Client: The target is a DNA-binding MarR family transcriptional regulator from Micrococcaceae: MSDLKLSVDSWESFFRAQVRVLQRLQRDPVFKKISIREYDVLYTLSNCPSGWVRLNELNRNVLLTQPSMSRLVERLEARGLIQRRAAEEDRRGVEIGLTQAGRELQKTIGREHAQDIHCLFSSSLSEQEMRELIRLSNKLEATANGTD

The starting antibody Fv, numbered sequentially along each chain, is: VH: DVQLQESGPSLVKPSQTLSLTCSVTGDSIDSNIQSWIRKFPGNRLEYMGYVLLYGRAHYNPSLKSRISITRDTSKNQYYLDLNSVTTEDTATYYCANGPGEYWGQGTLVTVSA VL: DIVLTQSPATLSVTPGNSVSLSCRASQSVSIDLHWYQQKSHESPRLLIKYASQLESGIPSRFSGSGSGTDFTLSINSVETEDFGMYFCQQISTRTVTFGGGTKLEIK

The predicted pose of the binder on its target:
């Protein structure tokens, strides 16, 4: 009971930090060509072993979910950054993968984005504090996803 | 032009932690997933796990309680820690770029009393 | 998780002849299957991506086919440098797995 306020304060502090950090990062010049939400799709595709994700599962795999994922995918395809393939076993299913241009753009933006993250975090937190942030964030994520 | 090289001990005692380093040149380790794979005596390969572009890892469920894969992008290195080893962990350990596009030379690790 | 069964375990062949190596998956992996070669005292080398795409620098005598659960690696006119181990790998799921391997040896 006495810890209720501490729990709520912890949540609010965490949530405010996430919102403000995301807002600042998404304004970085690196995201002028594609948005951070579009970049998240390129990043997600580069992080899976096959390089292909079913379109109807893409929202479960990205960090920044989209209410209109199909439209975002259409924009990326029109710019030549992603491509589609039919699943051999399920011809109704469509999978999304990076083109060569998409891979190169993900790498280019990713390097600069990582530097921007580094500059922001290292100016505010010590190495020990960053390690503790990772540890605490992983504990909360595991609880939110249920017991492993 | 990506090159990977494993380093670490060649002999580890049972119940200890096996720790290996993969040093990567020719590309940044945050440009692709980075894998650890081992080959047992008898030529069986096991995919141990990989670290994602920003440092999260995914592990083979058979190793989940014993394995940790981490990285240091400033050194362009990533690491394998395997806890509580037994003689059954004797194998040649490889680091690999992606699921296996480029491989290191491999390092034989023997687990023996 | 997805089990890949390679057959035969050992294949003896006279150089100049053609061979086919089989890989069967316990469930569909679509075309998300790679083939690797490992010669004695060497690291594995990627031969075929996505069931049928020949990797750059690999001789055209190598080819791959199949989808779903049944896959084949073919070597047309085997050369002496081709002897060694061959492994299939599925990358369809987050838990990547390898087949048990086929040893290609001189007859």
């Amino acid at each position: 009971m006495s810890d209720l306020k501490l729990s709520v304060d912890s949540w609010e502090s965490f949530f405010r930090a996430q919102v403000r950090v995301l807002q600042r990062l998404q304004r970085d010049p690196v995201f002028k060509k594609i948005s951070i939400r579009e970049y998240d799709v390129l990043y997600t595709l580069s992080n899976c072993p096959s390089g292909w994700v079913r379109l109807n599962e893409l929202n479960r795999n990205v960090l920044l979910t989209q209410p209109s994922m199909s439209r975002l995918v259409e924009r990326l395809e029109a710019r030549g950054l992603i491509q589609r393939r039919a699943a051999e076993e399920d011809r109704r299913g469509v999978e999304i993968g990076l083109t060569q241009a998409g891979r190169e753009l993900q790498k280019t933006i990713g390097r600069e984005h990582a530097q921007d993250i580094h500059c922001l975090f290292s100016s505010s937190l010590s190495e020990q504090e960053m390690r503790e942030l990772i540890r605490l964030s992983n504990k909360l994520e595991a609880t939110a996803n249920g017991t492993d | 032009d990506v090159q990977l090289q494993e380093s670490g001990p060649s002999l580890v005692k049972p119940s200890q932690t096996l720790s290996l380093t993969c040093s990567v040149t020719g590309d940044s380790i945050d440009s692709n997933i980075q894998s650890w794979i081992r080959k047992f005596p008898g030529n069986r390969l096991e995919y141990m796990g990989y670290v994602l572009l920003y440092g999260r890892a995914h592990y083979n469920p058979s190793l989940k309680s014993r394995i940790s894969i981490t990285r240091d992008t400033s050194k362009n290195q990533y690491y394998l820690d395997l806890n509580s080893v037994t003689t059954e962990d004797t194998a040649t350990y490889y680091c690999a770029n992606g699921p296996g596009e480029y491989w290191g030379q491999g390092t034989l690790v023997t687990v023996s009393a | 998780d997805i089990v890949l069964t390679q057959s035969p375990a050992t294949l003896s062949v006279t150089p100049g002849n053609s061979v086919s190596l089989s890989c069967r998956a316990s469930q569909s992996v679509s075309i998300d299957l790679h083939w690797y070669q490992q010669k004695s005292h060497e690291s594995p080398r990627l031969l075929i991506k996505y069931a049928s795409q020949l990797e750059s620098g690999i001789p055209s005598r190598f080819s791959g086919s199949g989808s779903g659960t049944d896959f084949t690696l073919s070597i047309n006119s085997v050369e002496t440098e081709d002897f060694g181990m061959y492994f299939c790998q599925q990358i369809s799921t987050r838990t990547v797995t390898f087949g048990g391997g086929t040893k290609l040896e001189i007859k």

Consultant: All the structures and changes in binding here come from computation, not measurement.

Client: How would you characterise the impact of heavy-chain L52->V on the bound state?

Consultant: It is predicted to be stabilised, so valine enters the working design. Both side chains rest against target N47, but the shorter one may let its neighbours resettle. Heavy-chain I29 and N32 gain hydrogen bonds to target K107 and S46, while heavy-chain Y54 leaves target Y39 and Y43.

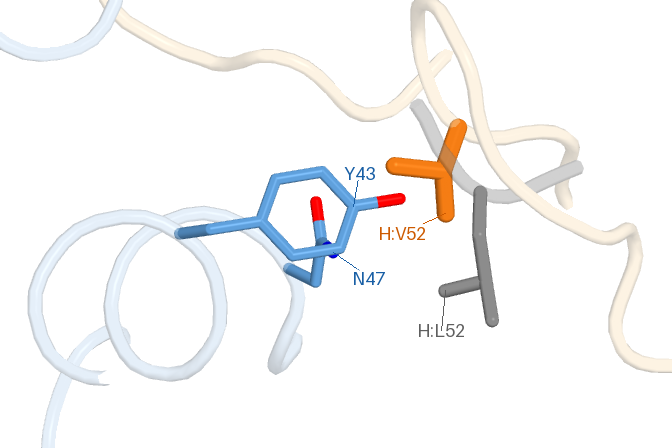
Heavy-chain L52->V, with the old side chain gray, the new one orange, and target Y43 and N47 blue. In every panel, a dashed line is a polar contact in that particular model; the text follows the consensus of the predictions, so the two can differ.

Client: How does heavy-chain R56->Y compare with the working design?

Consultant: It probably underperforms. Arginine forms a salt bridge with target E141 and a hydrogen bond to target N138. Tyrosine exchanges these for a backbone hydrogen bond to target Y43, apparently a poor trade.

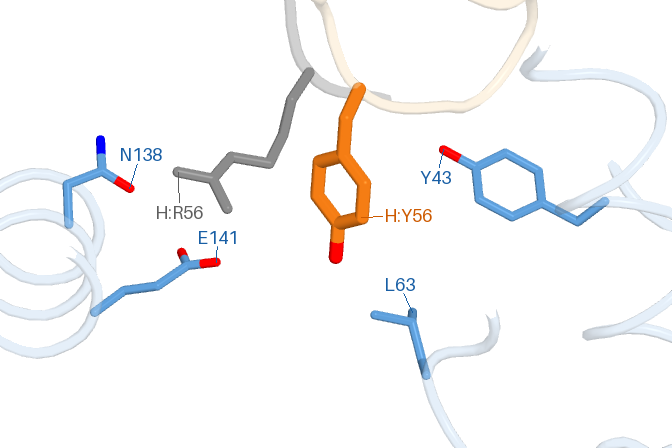
Heavy-chain R56->Y with target Y43, N138 and E141.

Client: Does the antibody bind better with light-chain Y50->R?

Consultant: No, predicted binding is worse. Tyrosine lies against target W52 and hydrogen-bonds to the backbone of target S50. Arginine only grazes the tryptophan, suggesting that an aromatic ring suits this surface better than a flexible, charged chain.

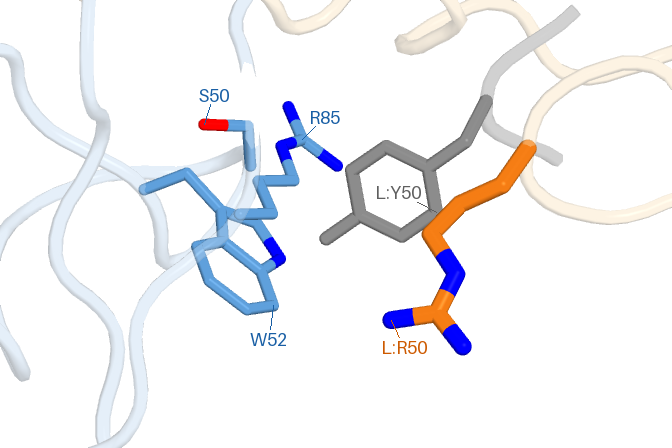
Light-chain Y50->R with target S50, W52 and R85.

Client: Does heavy-chain G55->E raise, lower or preserve binding?

Consultant: It lowers predicted binding. Glycine hardly reaches target Y43, whereas glutamate hydrogen-bonds to target Y43 and N47. Heavy-chain I29 loses its bond to target K107, but the contacts do not clearly explain the decline.

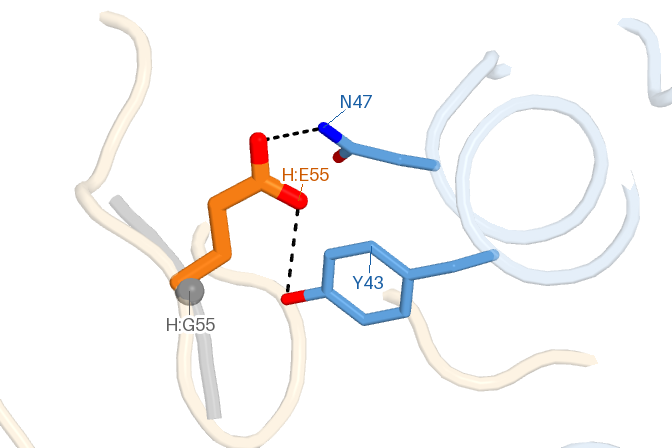
Heavy-chain G55->E with target Y43 and N47.

Client: What does heavy-chain N32->Q + V52->Y do to the bound state?

Consultant: It is strongly destabilised in the prediction. Asparagine hydrogen-bonds to target S46 and Q106, and the longer glutamine loses that arrangement. Tyrosine keeps valine's contact with target N47 but may crowd the site. Either substitution could be responsible.

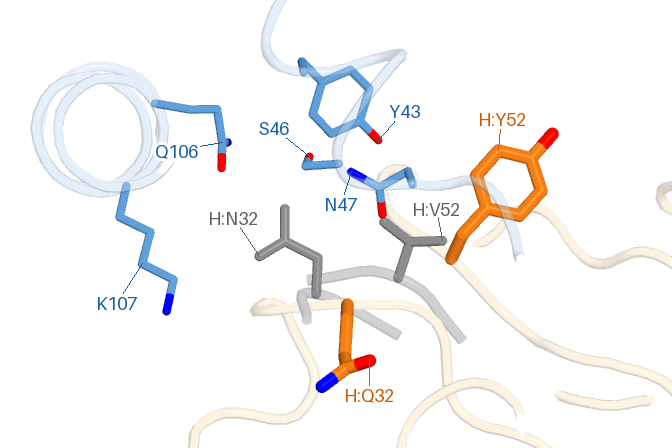
Heavy-chain N32->Q + V52->Y with target S46, N47 and Q106.

Client: How does light-chain Y50->F fare against the working design?

Consultant: It probably matches it, so tyrosine stays. Phenylalanine gives up the hydrogen bond to target S50 but still leans on target W52. Alongside the arginine result, this suggests the ring matters more than the hydroxyl.

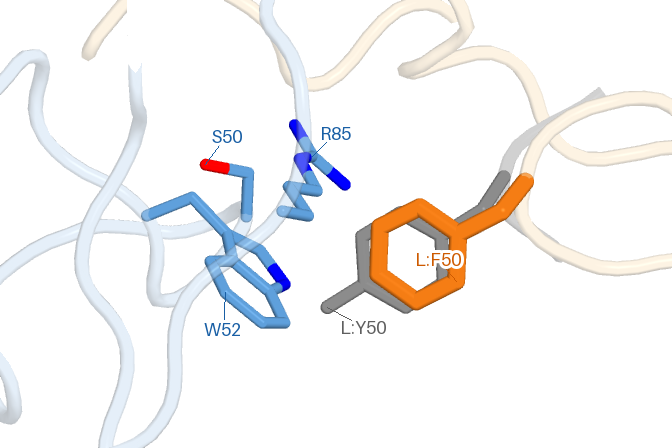
Light-chain Y50->F with target S50, W52 and R85.

Client: Is binding better with light-chain V96->W?

Consultant: No, it is predicted to be far worse. Either residue touches target P49, but with tryptophan, heavy-chain I33 loses target C48 and P49, and heavy-chain N32 loses its bond to target S46. The bulky ring probably disturbs how the chains fit around the proline.

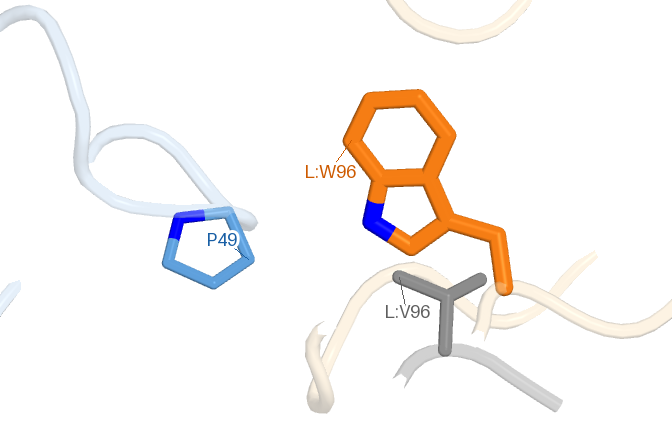
Light-chain V96->W with target P49.

Client: Is binding raised, lowered or preserved by heavy-chain L53->F + Y54->M?

Consultant: It is preserved in the prediction, and neither is adopted. Phenylalanine reaches target R111, where leucine has no lasting contact. Methionine retains target A114 but drops tyrosine's contacts with target G110 and R111. A gain may offset a loss, though this round cannot separate them.

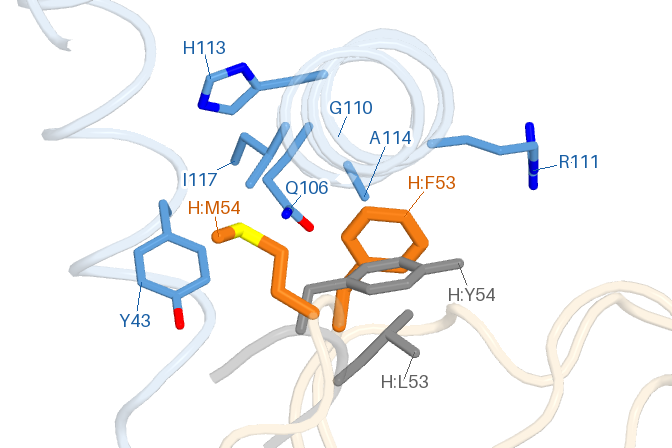
Heavy-chain L53->F + Y54->M with target G110, R111 and A114.

Client: How does the bound state respond to heavy-chain D30->R + V52->T?

Consultant: It is predicted to be greatly destabilised. Aspartate's backbone hydrogen bond to target K107 disappears, arginine merely brushes target Y43, and the antibody shifts position, although threonine still meets target N47. Positive charge near the lysine or polarity in place of valine could be unfavourable, but neither is isolated.

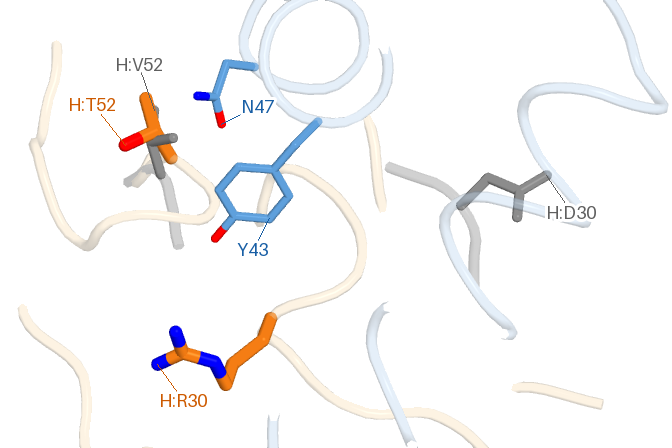
Heavy-chain D30->R + V52->T with target Y43 and N47, the old binder overlaid on the new pose.

Client: How does heavy-chain S31->A compare with the working design?

Consultant: It probably performs alike, and serine stays. Serine has no consistent partner and alanine only skims target K107, so the hydroxyl seems to contribute little.

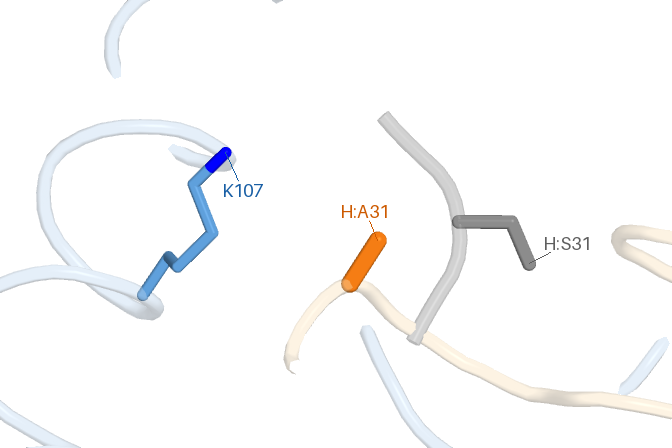
Heavy-chain S31->A with target K107, the old binder overlaid on the new pose.

Client: Does heavy-chain I29->S + light-chain S92->R improve binding?

Consultant: Yes, predicted binding improves, and both join the working design. Light-chain S92 has no regular contact, while arginine forms salt bridges with target E89 and E95 despite the nearby positive charge of target R85. Heavy-chain position 29 loses its backbone bond to target K107. The salt bridges are a plausible cause, but neither substitution is tested alone.

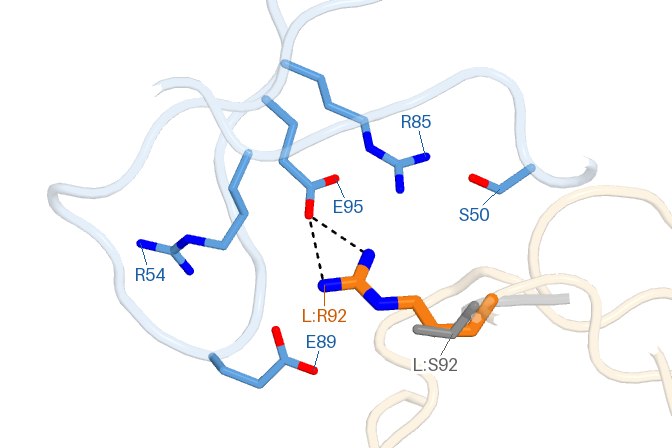
Light-chain S92->R with target R85, E89 and E95.

Client: Does heavy-chain L53->F by itself raise, lower or preserve binding?

Consultant: It raises predicted binding and is carried forward. Like leucine, phenylalanine lies against target K107, and its backbone now hydrogen-bonds to target Q106. Heavy-chain N32 also engages target R103, and heavy-chain Y50 gains a bond to target N47. The ring may seat the surrounding loops better.

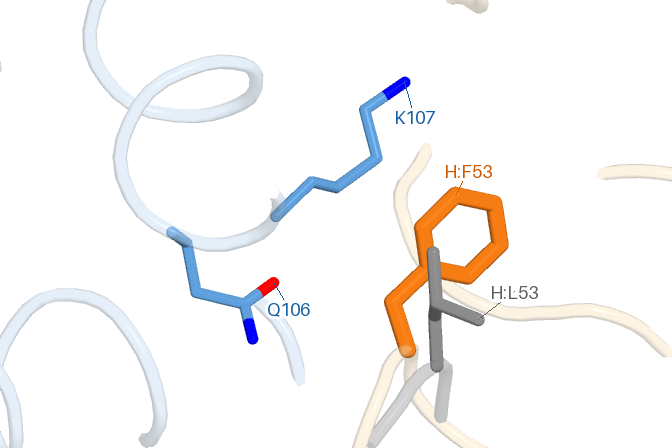
Heavy-chain L53->F with target Q106 and K107.

Client: What is the impact of heavy-chain F53->L + light-chain I31->T on the bound state?

Consultant: The modelled complex is destabilised. Leucine keeps the contacts with target Q106 and K107, but heavy-chain N32 and Y50 lose hydrogen bonds. Threonine scarcely reaches target R85 and E88, which isoleucine rests against. The previous round suggests that losing phenylalanine is costly, leaving threonine's share uncertain.

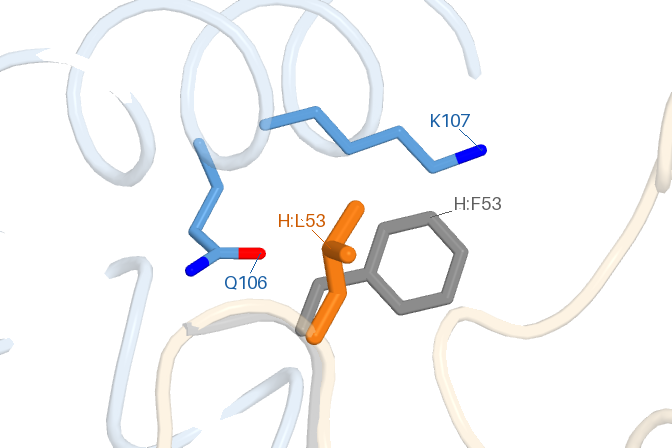
Heavy-chain F53->L with target Q106 and K107.

Client: How would you rate light-chain T93->M against the working design?

Consultant: It probably matches it and is not kept. Both residues make only glancing contact with target P49, so the longer side chain appears to find nothing more to hold.

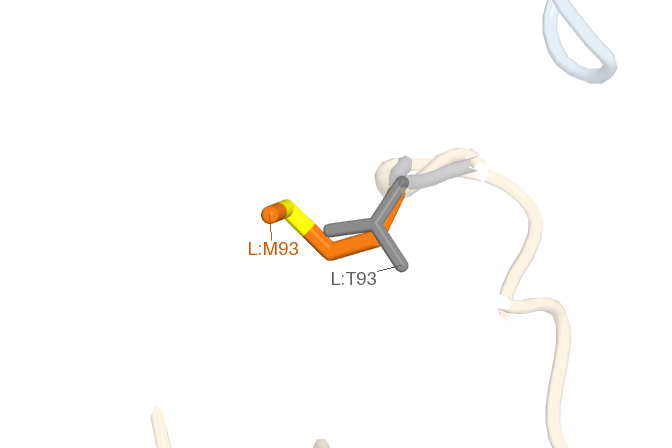
Light-chain T93->M, with no target residue near enough to draw.

Client: Does the antibody bind better with heavy-chain Y54->N + R56->K?

Consultant: No, it is expected to bind far worse. Tyrosine spreads over target K107, G110, R111 and A114, while asparagine abandons that helix to hydrogen-bond with target Y43. Lysine loses arginine's backbone bond to target Y43 and finds no stable partner. Uncovering the helix may be costly, though either substitution could contribute.

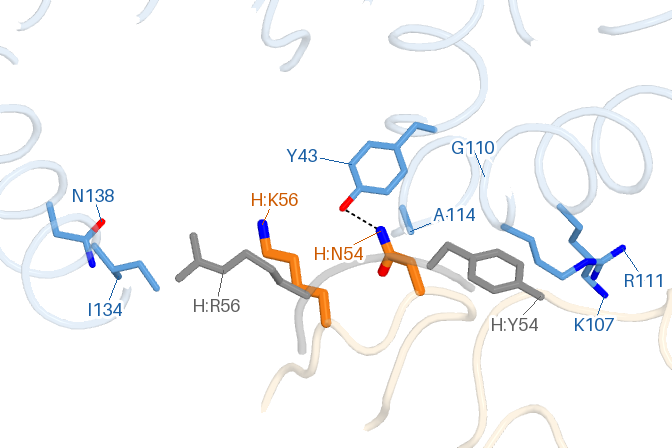
Heavy-chain Y54->N + R56->K with target Y43, K107, G110, R111 and A114.

Client: Does light-chain S30->E raise, lower or preserve binding?

Consultant: It preserves predicted binding, and serine stays. Glutamate keeps serine's contact with target E89 and adds a salt bridge to target R54, but repulsion from target E89 and E95 may cancel the benefit.

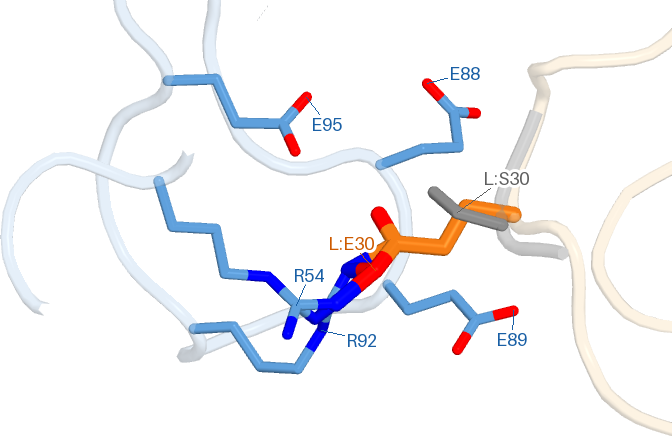
Light-chain S30->E with target R54, E89 and E95.

Client: Which design is best overall?

Consultant: The one carrying heavy-chain I29->S + L52->V + L53->F and light-chain S92->R. It is predicted to bind far better than the start, with a confidently modelled interface: VH: DVQLQESGPSLVKPSQTLSLTCSVTGDSSDSNIQSWIRKFPGNRLEYMGYVVFYGRAHYNPSLKSRISITRDTSKNQYYLDLNSVTTEDTATYYCANGPGEYWGQGTLVTVSA VL: DIVLTQSPATLSVTPGNSVSLSCRASQSVSIDLHWYQQKSHESPRLLIKYASQLESGIPSRFSGSGSGTDFTLSINSVETEDFGMYFCQQIRTRTVTFGGGTKLEIK

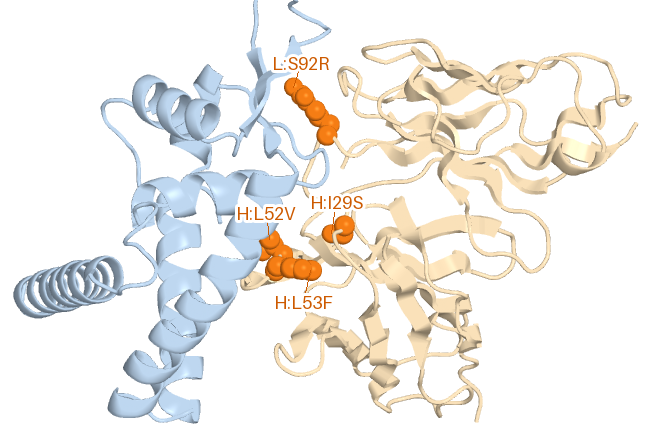
The final complex, with the target pale blue, the binder pale orange and the side chains that differ from the start as orange spheres.

Client: What does this target want from a binder?

Consultant: Along the target helix from R103 to A114, the predictions favour aromatic rings at heavy-chain 53 and 54. Nearby, they favour compact valine at heavy-chain 52 against target N47, and arginine over tyrosine at heavy-chain 56. Heavy-chain N32 links target S46, R103 and Q106 through hydrogen bonds.

Around target P49 and W52, they favour a small hydrophobic residue at light-chain 96 and an aromatic ring at light-chain 50. At the target's mixed-charge patch, the preferred design pairs light-chain D32 with target R85 and light-chain R92 with target E95.

They disfavour tryptophan at light-chain 96, arginine at light-chain 50 and glutamate at heavy-chain 55. The heavy-chain pairs N32->Q + V52->Y, D30->R + V52->T and Y54->N + R56->K also fare badly, without a single culprit established. New contacts alone do not ensure better predicted binding, so judge each substitution by what its neighbours gain and lose too.